# An antibody Fv against a PIN-family toxin

The binder covered a mostly helical face of a putative PIN-family toxin from a Flavobacteriaceae toxin-antitoxin system, where a hydrophobic patch adjoined a stretch rich in arginine and lysine. All structures and binding outcomes here were computed, not measured in the lab.

Target: MKKEKIILDTNLWISFIISDKLKSLDIILKENNVKFLYSSHLLEEIDNVIRRPKFKKYFSESNWYLLIELFTTYGIQIDVVSNLAICRDSKDNFLLNLAIDGKADFLITGDNDLLVLEKIENTRIVTFSDYINNKPIK

Starting Fv: VH: QVQLVQSGAEVKKPGASVKVSCKASGYTFTDYYIHWVRQAPGQGLEYMGWIDPYDGETNYAQKFQGRVTMTRDTSISTVYMEVRRLRSDDTAVYYCATDGSFTGVWGQGTLVTVSS VL: DIVMTQSPSSLSASVGDRVTITCRASQNIAFYLHWYQHEPGKAPKLLIYAATNLKGGVTSRFSGSGSGTDFTLTISTLQPEDFATYYCLQNVPWRLTFGGGTKVDIK

Folding the sequences together gives this model.
Amino acid sequence: MKKEKIILDTNLWISFIISDKLKSLDIILKENNVKFLYSSHLLEEIDNVIRRPKFKKYFSESNWYLLIELFTTYGIQIDVVSNLAICRDSKDNFLLNLAIDGKADFLITGDNDLLVLEKIENTRIVTFSDYINNKPIK
Amino acid sequence: QVQLVQSGAEVKKPGASVKVSCKASGYTFTDYYIHWVRQAPGQGLEYMGWIDPYDGETNYAQKFQGRVTMTRDTSISTVYMEVRRLRSDDTAVYYCATDGSFTGVWGQGTLVTVSS
Amino acid sequence: DIVMTQSPSSLSASVGDRVTITCRASQNIAFYLHWYQHEPGKAPKLLIYAATNLKGGVTSRFSGSGSGTDFTLTISTLQPEDFATYYCLQNVPWRLTFGGGTKVDIK
């Protein structure tokens, strides 16, 4: 079966962590038969935030193992070689290049600078709400 | 840019204490944990514990519980690691390191020699 | 704690040799495995982060592979400056644990 390939941006990852919704994310990924793509740049952004002392209360030992399990089960690392400067804010171009090189189906973000593009190649750029609400009923 | 500078080498007798300093620069001091690691002669790296520079919370590896104290002074961006009741097998190079973006920065090391 | 088993503990090699060093974690650590080069009298130097990613400014002779529990550091063509001790490090929060080290000596 083809697995849908998605990208969750840094802020969305942090949002799931802060709101204690990593288990909800696991259910969504399993039910929608998806893999998520990441690059070294995306990992560095996520890790730089979650390791800060102010986040220690959101990361119990069980939450850490859940995050590890999510990456092991659903994660695919892409070696991004594209270096296109597409977005107005240059800090967001790494997500677009990840989508291109990984051939993502969706880039899921709340960033208006990305959302205004609507798509890149065959990747649709949507909010998390739009992604979830537009899934077909199984 | 990001730099950790440690205090100089020390020679101590068994039963004494040693306090090693680690001064951070080039980043917001309270944004990252500081870890302490040591290497005894001919041995591998051994983890000692961490301190949260923001609130002073500490976590020590079990081997060092009760003998090690870590503190910080945010006004000078400095952490301290103290080992009490020194033994000859505490002779080692002691390192501080940041915990950030997989890419932690290490201090230059502080040799502590414990000899009778 | 997560135990890191590193092998070999030492090896002898010549300039130009391909060197392979392995680490095994006692449990799944995903990509939270990093490789350091350490010379006596100097701070450890990060080579590879998150299992496979070359640190900026580090020569591409170094590469990392693996995920989960089994990881490998490769030096493709050993150079005189590469004779050092190498460590793997896991940093699943909030504790660091190290492999026992691999001393690479000149043959």

Numbering is sequential along each chain and follows no antibody scheme. Binder residues are marked heavy-chain or light-chain, and the rest belong to the target. Each trial modified the reference, meaning the best design so far.

## Around target Asn48 and Arg51

Trial 1 put phenylalanine in place of heavy-chain Tyr32, histidine in place of heavy-chain Phe102 and threonine in place of light-chain Phe31. Predicted affinity came out far behind the starting reference. CDR-H1 lost its hydrogen bond to Asn48, CDR-H3 its packing against Leu43 and Asp47, and CDR-L1 its packing against Leu43 and Phe71. The smaller, polar replacements for the two phenylalanines probably covered the hydrophobic surface poorly.

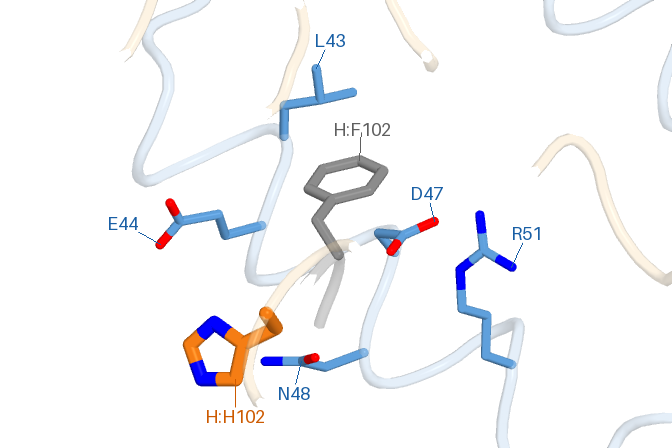
Histidine (orange) in place of heavy-chain Phe102 (gray), with target Leu43, Asp47 and Asn48 in blue. Each close-up shows one of several predicted models, with close polar atoms joined by dashes; the text follows the consensus of the predictions, so the two can differ.

Trial 2 tested glutamate in place of heavy-chain Asp31 and phenylalanine in place of heavy-chain Asp99. The binding prediction was unfavorable. Either acid in CDR-H1 only grazed Arg52 and Pro53, so the likelier cost lay in CDR-H3, where an uncharged ring could not keep the salt bridge to Arg51.

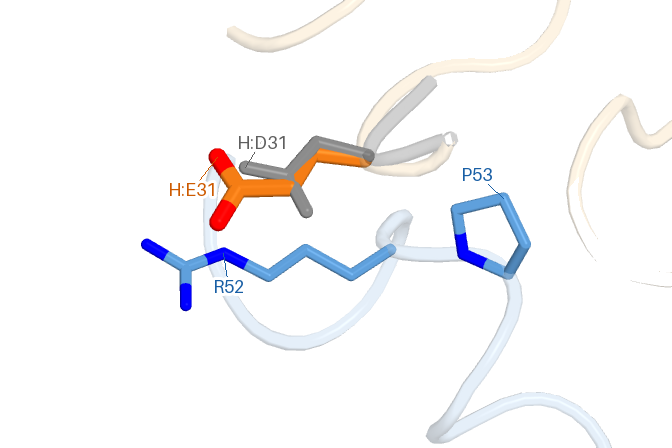
Glutamate in place of heavy-chain Asp31, with target Arg52 and Pro53.

Trial 3 put phenylalanine in place of both heavy-chain Tyr32 and light-chain Tyr32, and glutamine in place of heavy-chain Gly100. Together they boosted predicted binding, and this became the reference. The heavy-chain ring traded its Asn48 hydrogen bond for packing against Asn48 and Arg52, while the glutamine only brushed Asn48. The light-chain ring left Arg51 but stayed on Trp64 and Ile68, nonpolar neighbors that may suit phenylalanine. Heavy-chain Ser101 gained hydrogen bonds to Glu44 and Asn48, although the Arg51 salt bridge disappeared.

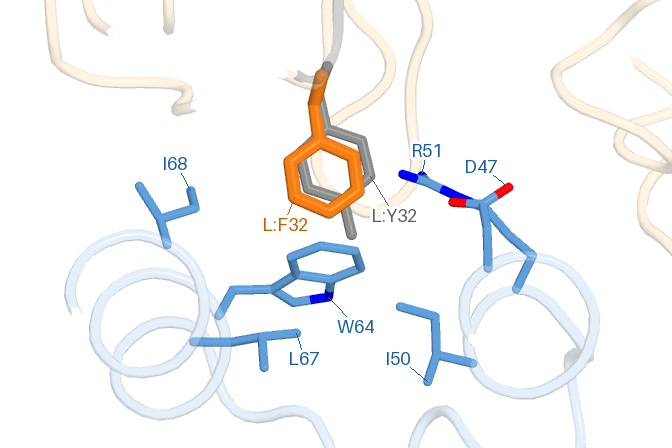
Phenylalanine in place of light-chain Tyr32, with target Arg51, Trp64 and Ile68.

Trial 4 introduced asparagine in place of heavy-chain Asp99 and arginine in place of light-chain Asn28. There was reason to expect much weaker binding. The Fv shifted, and neither new residue held a stable contact. The original CDR-L1 asparagine had rested on Ile68 and hydrogen-bonded to Thr72, a fit that long, charged arginine perhaps could not match.

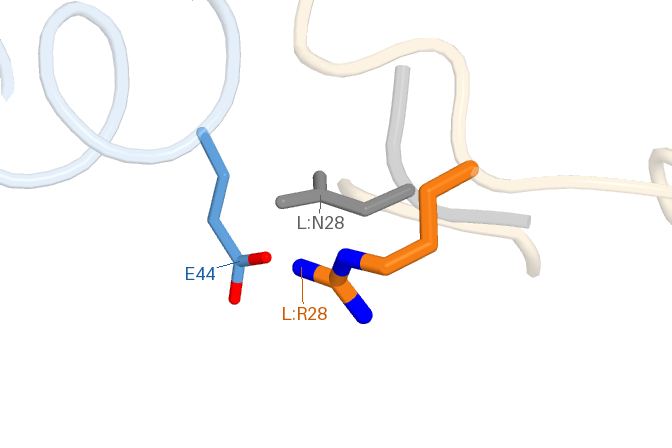
Arginine in place of light-chain Asn28, with target Glu44 and the old binder overlaid on the new pose.

## CDR-L3, CDR-H2 and the rim

Trial 5 put isoleucine in place of heavy-chain Asp52, histidine in place of heavy-chain Ser101 and lysine in place of light-chain Pro93. This was flagged as probably tighter in the prediction and became the reference. The CDR-L3 lysine kept proline's Trp64 packing and backbone hydrogen bond to Arg51, and added a salt bridge to Glu61. Isoleucine lay against Pro53, and heavy-chain Trp50 gained contact with Lys56. These gains plausibly outweighed losses that included the serine's hydrogen bonds.

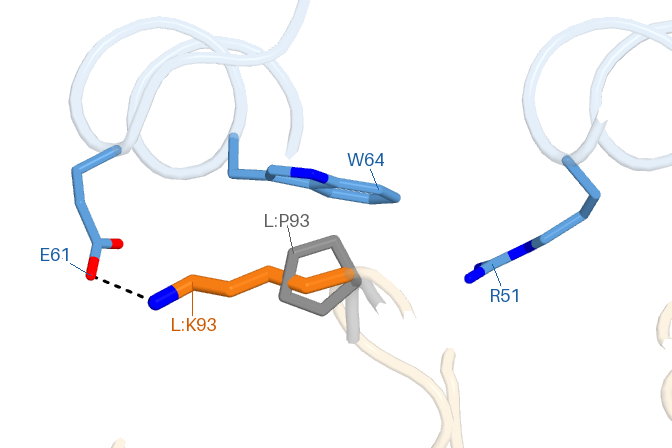
Lysine in place of light-chain Pro93, with target Arg51, Glu61 and Trp64.

Trial 6 tried tyrosine in place of heavy-chain Phe32 and phenylalanine in place of light-chain Trp94. The pair was expected to leave binding about as it was, so the reference stayed. The smaller CDR-L3 ring still covered Lys56, Phe59 and Trp64. Tyrosine added hydrogen bonds to Arg52 and the Asn48 backbone, with no evident net benefit.

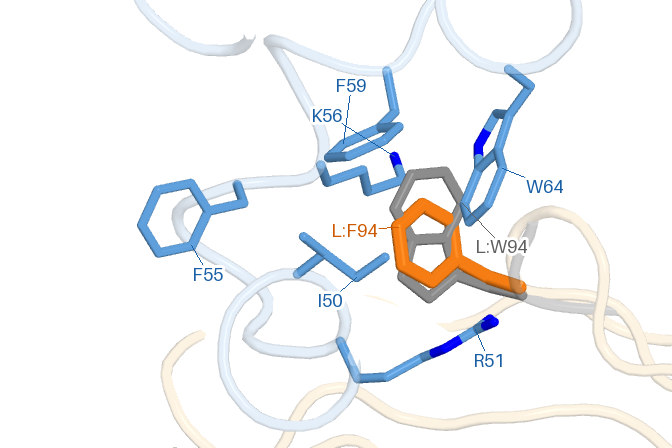
Phenylalanine in place of light-chain Trp94, with target Lys56, Phe59 and Trp64.

Trial 7 put serine in place of heavy-chain Asp99 and arginine in place of light-chain Asn53. Computed affinity fell far behind the reference. The aspartate had leaned on Arg51, while the CDR-L2 asparagine had met Ser40 and hydrogen-bonded to Gln77. The variant could not be placed reliably on the target, leaving no new contacts to explain the drop.

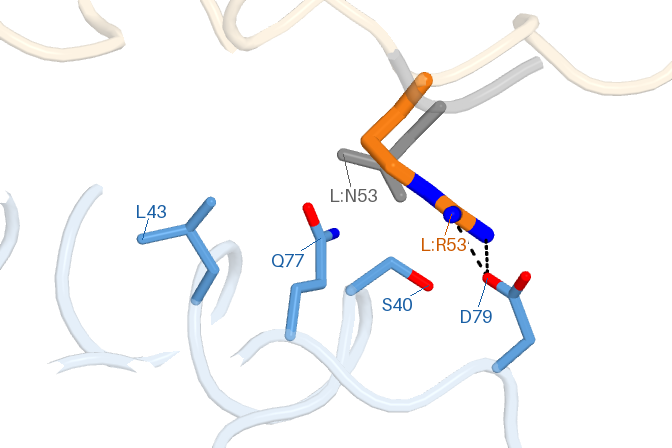
Arginine in place of light-chain Asn53, with target Ser40 and Gln77.

## The patch at target Trp64 and Ile68

Trial 8 combined tyrosine in place of both heavy-chain Phe32 and light-chain Phe32 with phenylalanine in place of light-chain Trp94. The call on predicted binding was unfavorable. Only the light-chain tyrosine distinguished this from trial 6, which pointed to its hydroxyl. The ring kept Trp64 and Ile68 but lost Arg51, and a polar group may be costly beside this patch.

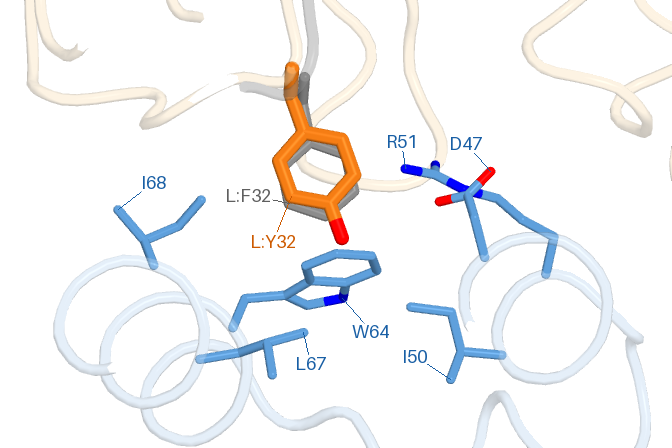
Tyrosine in place of light-chain Phe32, with target Arg51, Trp64 and Ile68.

Trial 9 put aspartate in place of heavy-chain Glu57 and isoleucine in place of both light-chain Asn28 and light-chain Val92. Swapped into the reference, these impaired modelled binding. The shorter acid still paired with Lys56, and the CDR-L3 isoleucine still covered Trp64 and Ile68. The CDR-L1 isoleucine was the likelier culprit, since it gave up the Ile68 packing and the Thr72 hydrogen bond.

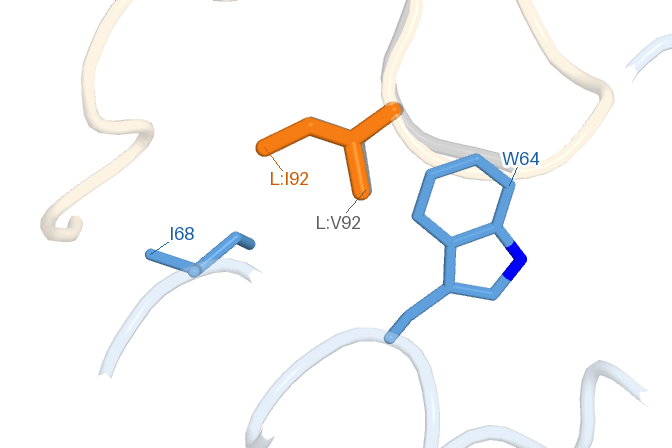
Isoleucine in place of light-chain Val92, with target Trp64 and Ile68.

Trial 10 introduced leucine in place of heavy-chain Ile52, tyrosine in place of light-chain Phe32 and phenylalanine in place of light-chain Trp94. There were grounds to expect much weaker binding. Leucine kept Pro53, but tyrosine again lost Arg51, and Lys56 lost its packing with both the CDR-L3 ring and heavy-chain Trp50. A restored Arg51 salt bridge apparently could not compensate.

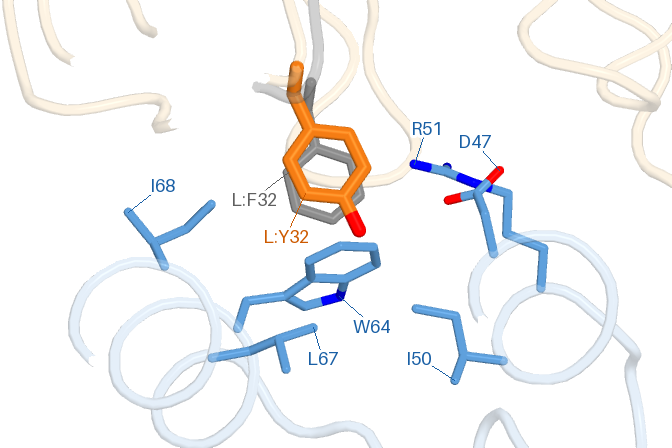
Tyrosine in place of light-chain Phe32, with target Ile50, Arg51 and Trp64.

## CDR-H1 and CDR-L1

Trial 11 put isoleucine in place of both heavy-chain Thr30 and light-chain Ala30, and glycine in place of heavy-chain Phe32. The prediction flagged it as probably far looser. The heavy-chain isoleucine, like threonine, only skimmed Pro53, while the light-chain one kept Ile68 and reached Phe71. Glycine removed the ring against Asn48 and Arg52, possibly the main cost, and Arg51 lost contacts too.

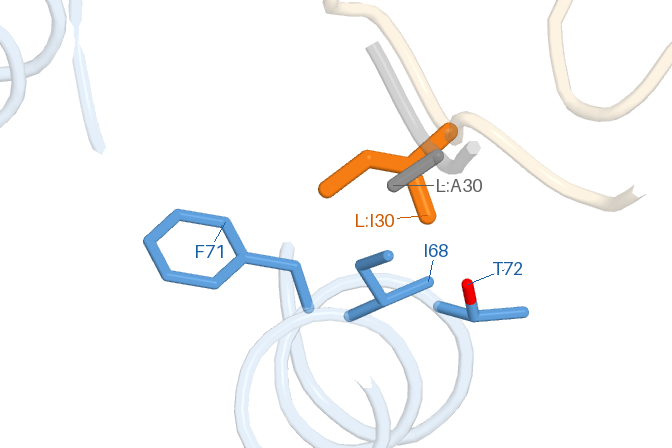
Isoleucine in place of light-chain Ala30, with target Ile68, Phe71 and Thr72.

Trial 12 tried valine in place of heavy-chain Tyr33 and leucine in place of light-chain Phe32. These were expected to weaken binding. Both replaced well-seated rings and seemed too short: valine hardly reached Pro53, and leucine only grazed Arg51, Trp64 and Ile68.

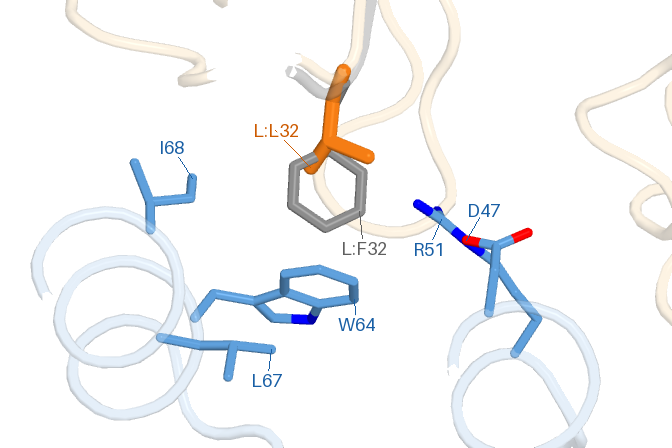
Leucine in place of light-chain Phe32, with target Arg51, Trp64 and Ile68.

Trial 13 put serine in place of light-chain Asn28, alanine in place of light-chain Phe32 and leucine in place of light-chain Lys93. Predicted affinity came out far behind the reference. Serine lost the Thr72 hydrogen bond, alanine vacated the hydrophobic patch, and leucine touched Glu61 without being able to pair with its charge. Any of these could have contributed.

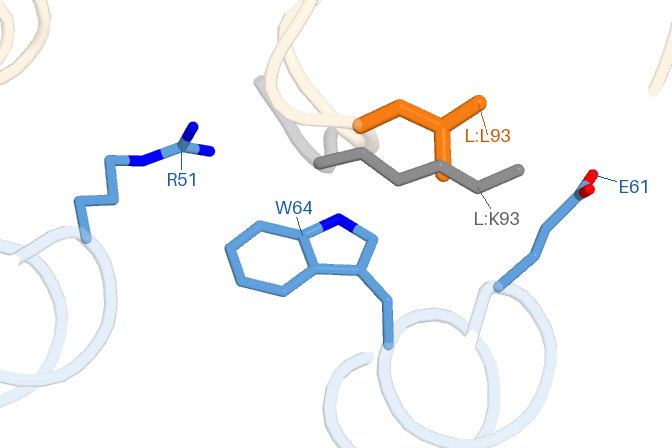
Leucine in place of light-chain Lys93, with target Arg51, Glu61 and Trp64.

Trial 14 tested alanine in place of heavy-chain Tyr33 and tryptophan in place of light-chain Phe31. The binding prediction was favorable, and both were kept. Tryptophan retained Leu43 and Phe71, perhaps covering them more fully. Alanine gave up the Pro53 packing, but heavy-chain Ile52 reached Lys56 and heavy-chain Asp99 regained its Arg51 salt bridge. That tyrosine thus looked dispensable, suggesting that trial 12 suffered mainly from its leucine.

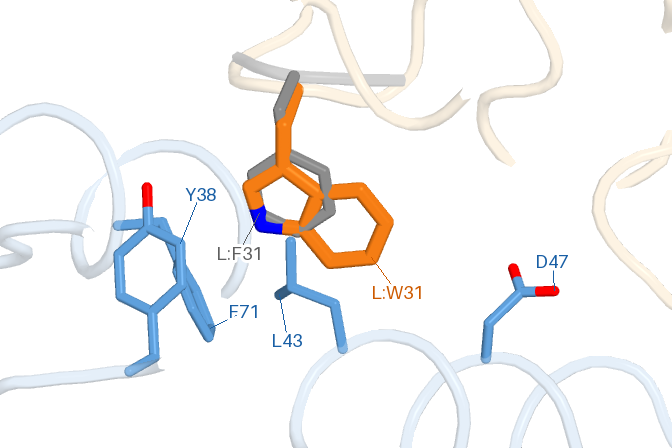
Tryptophan in place of light-chain Phe31, with target Leu43 and Phe71.

## The whole interface

The best design combined trials 3, 5 and 14 and was predicted to bind far better than the start.

Final Fv: VH: QVQLVQSGAEVKKPGASVKVSCKASGYTFTDFAIHWVRQAPGQGLEYMGWIIPYDGETNYAQKFQGRVTMTRDTSISTVYMEVRRLRSDDTAVYYCATDQHFTGVWGQGTLVTVSS VL: DIVMTQSPSSLSASVGDRVTITCRASQNIAWFLHWYQHEPGKAPKLLIYAATNLKGGVTSRFSGSGSGTDFTLTISTLQPEDFATYYCLQNVKWRLTFGGGTKVDIK

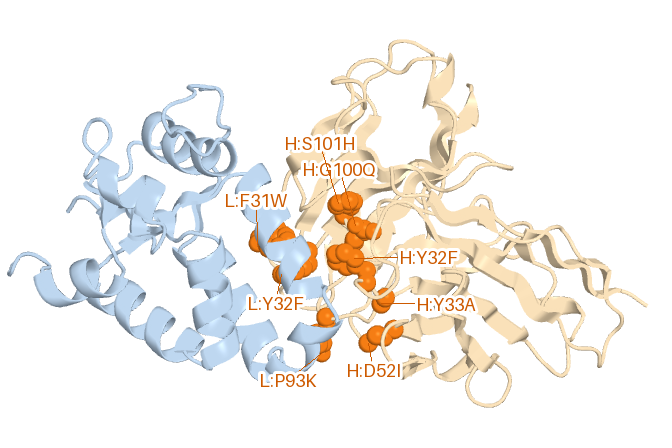
The final complex, with the target pale blue, the binder pale orange and side chains differing from the start as orange spheres.

On the hydrophobic surface, the predictions favored aromatic rings: light-chain Trp31 over Leu43 and Phe71, and light-chain Phe32 over Ile50, Trp64 and Ile68. Along the basic stretch, they favored a ring at heavy-chain position 32, nonpolar heavy-chain Ile52 on Pro53, and acids, with heavy-chain Asp99 facing Arg51 and heavy-chain Glu57 facing Lys56. At the rim, they favored positive light-chain Lys93 opposite Glu61, and hydrogen bonds from light-chain Asn28 to Thr72 and light-chain Asn53 to Gln77.

Because changes came in groups, most single-position lessons remained inferences. The predictions argued against losing the ring at position 32 of either chain or light-chain position 31, adding a hydroxyl to light-chain Phe32, neutralizing heavy-chain Asp99, and replacing either rim asparagine.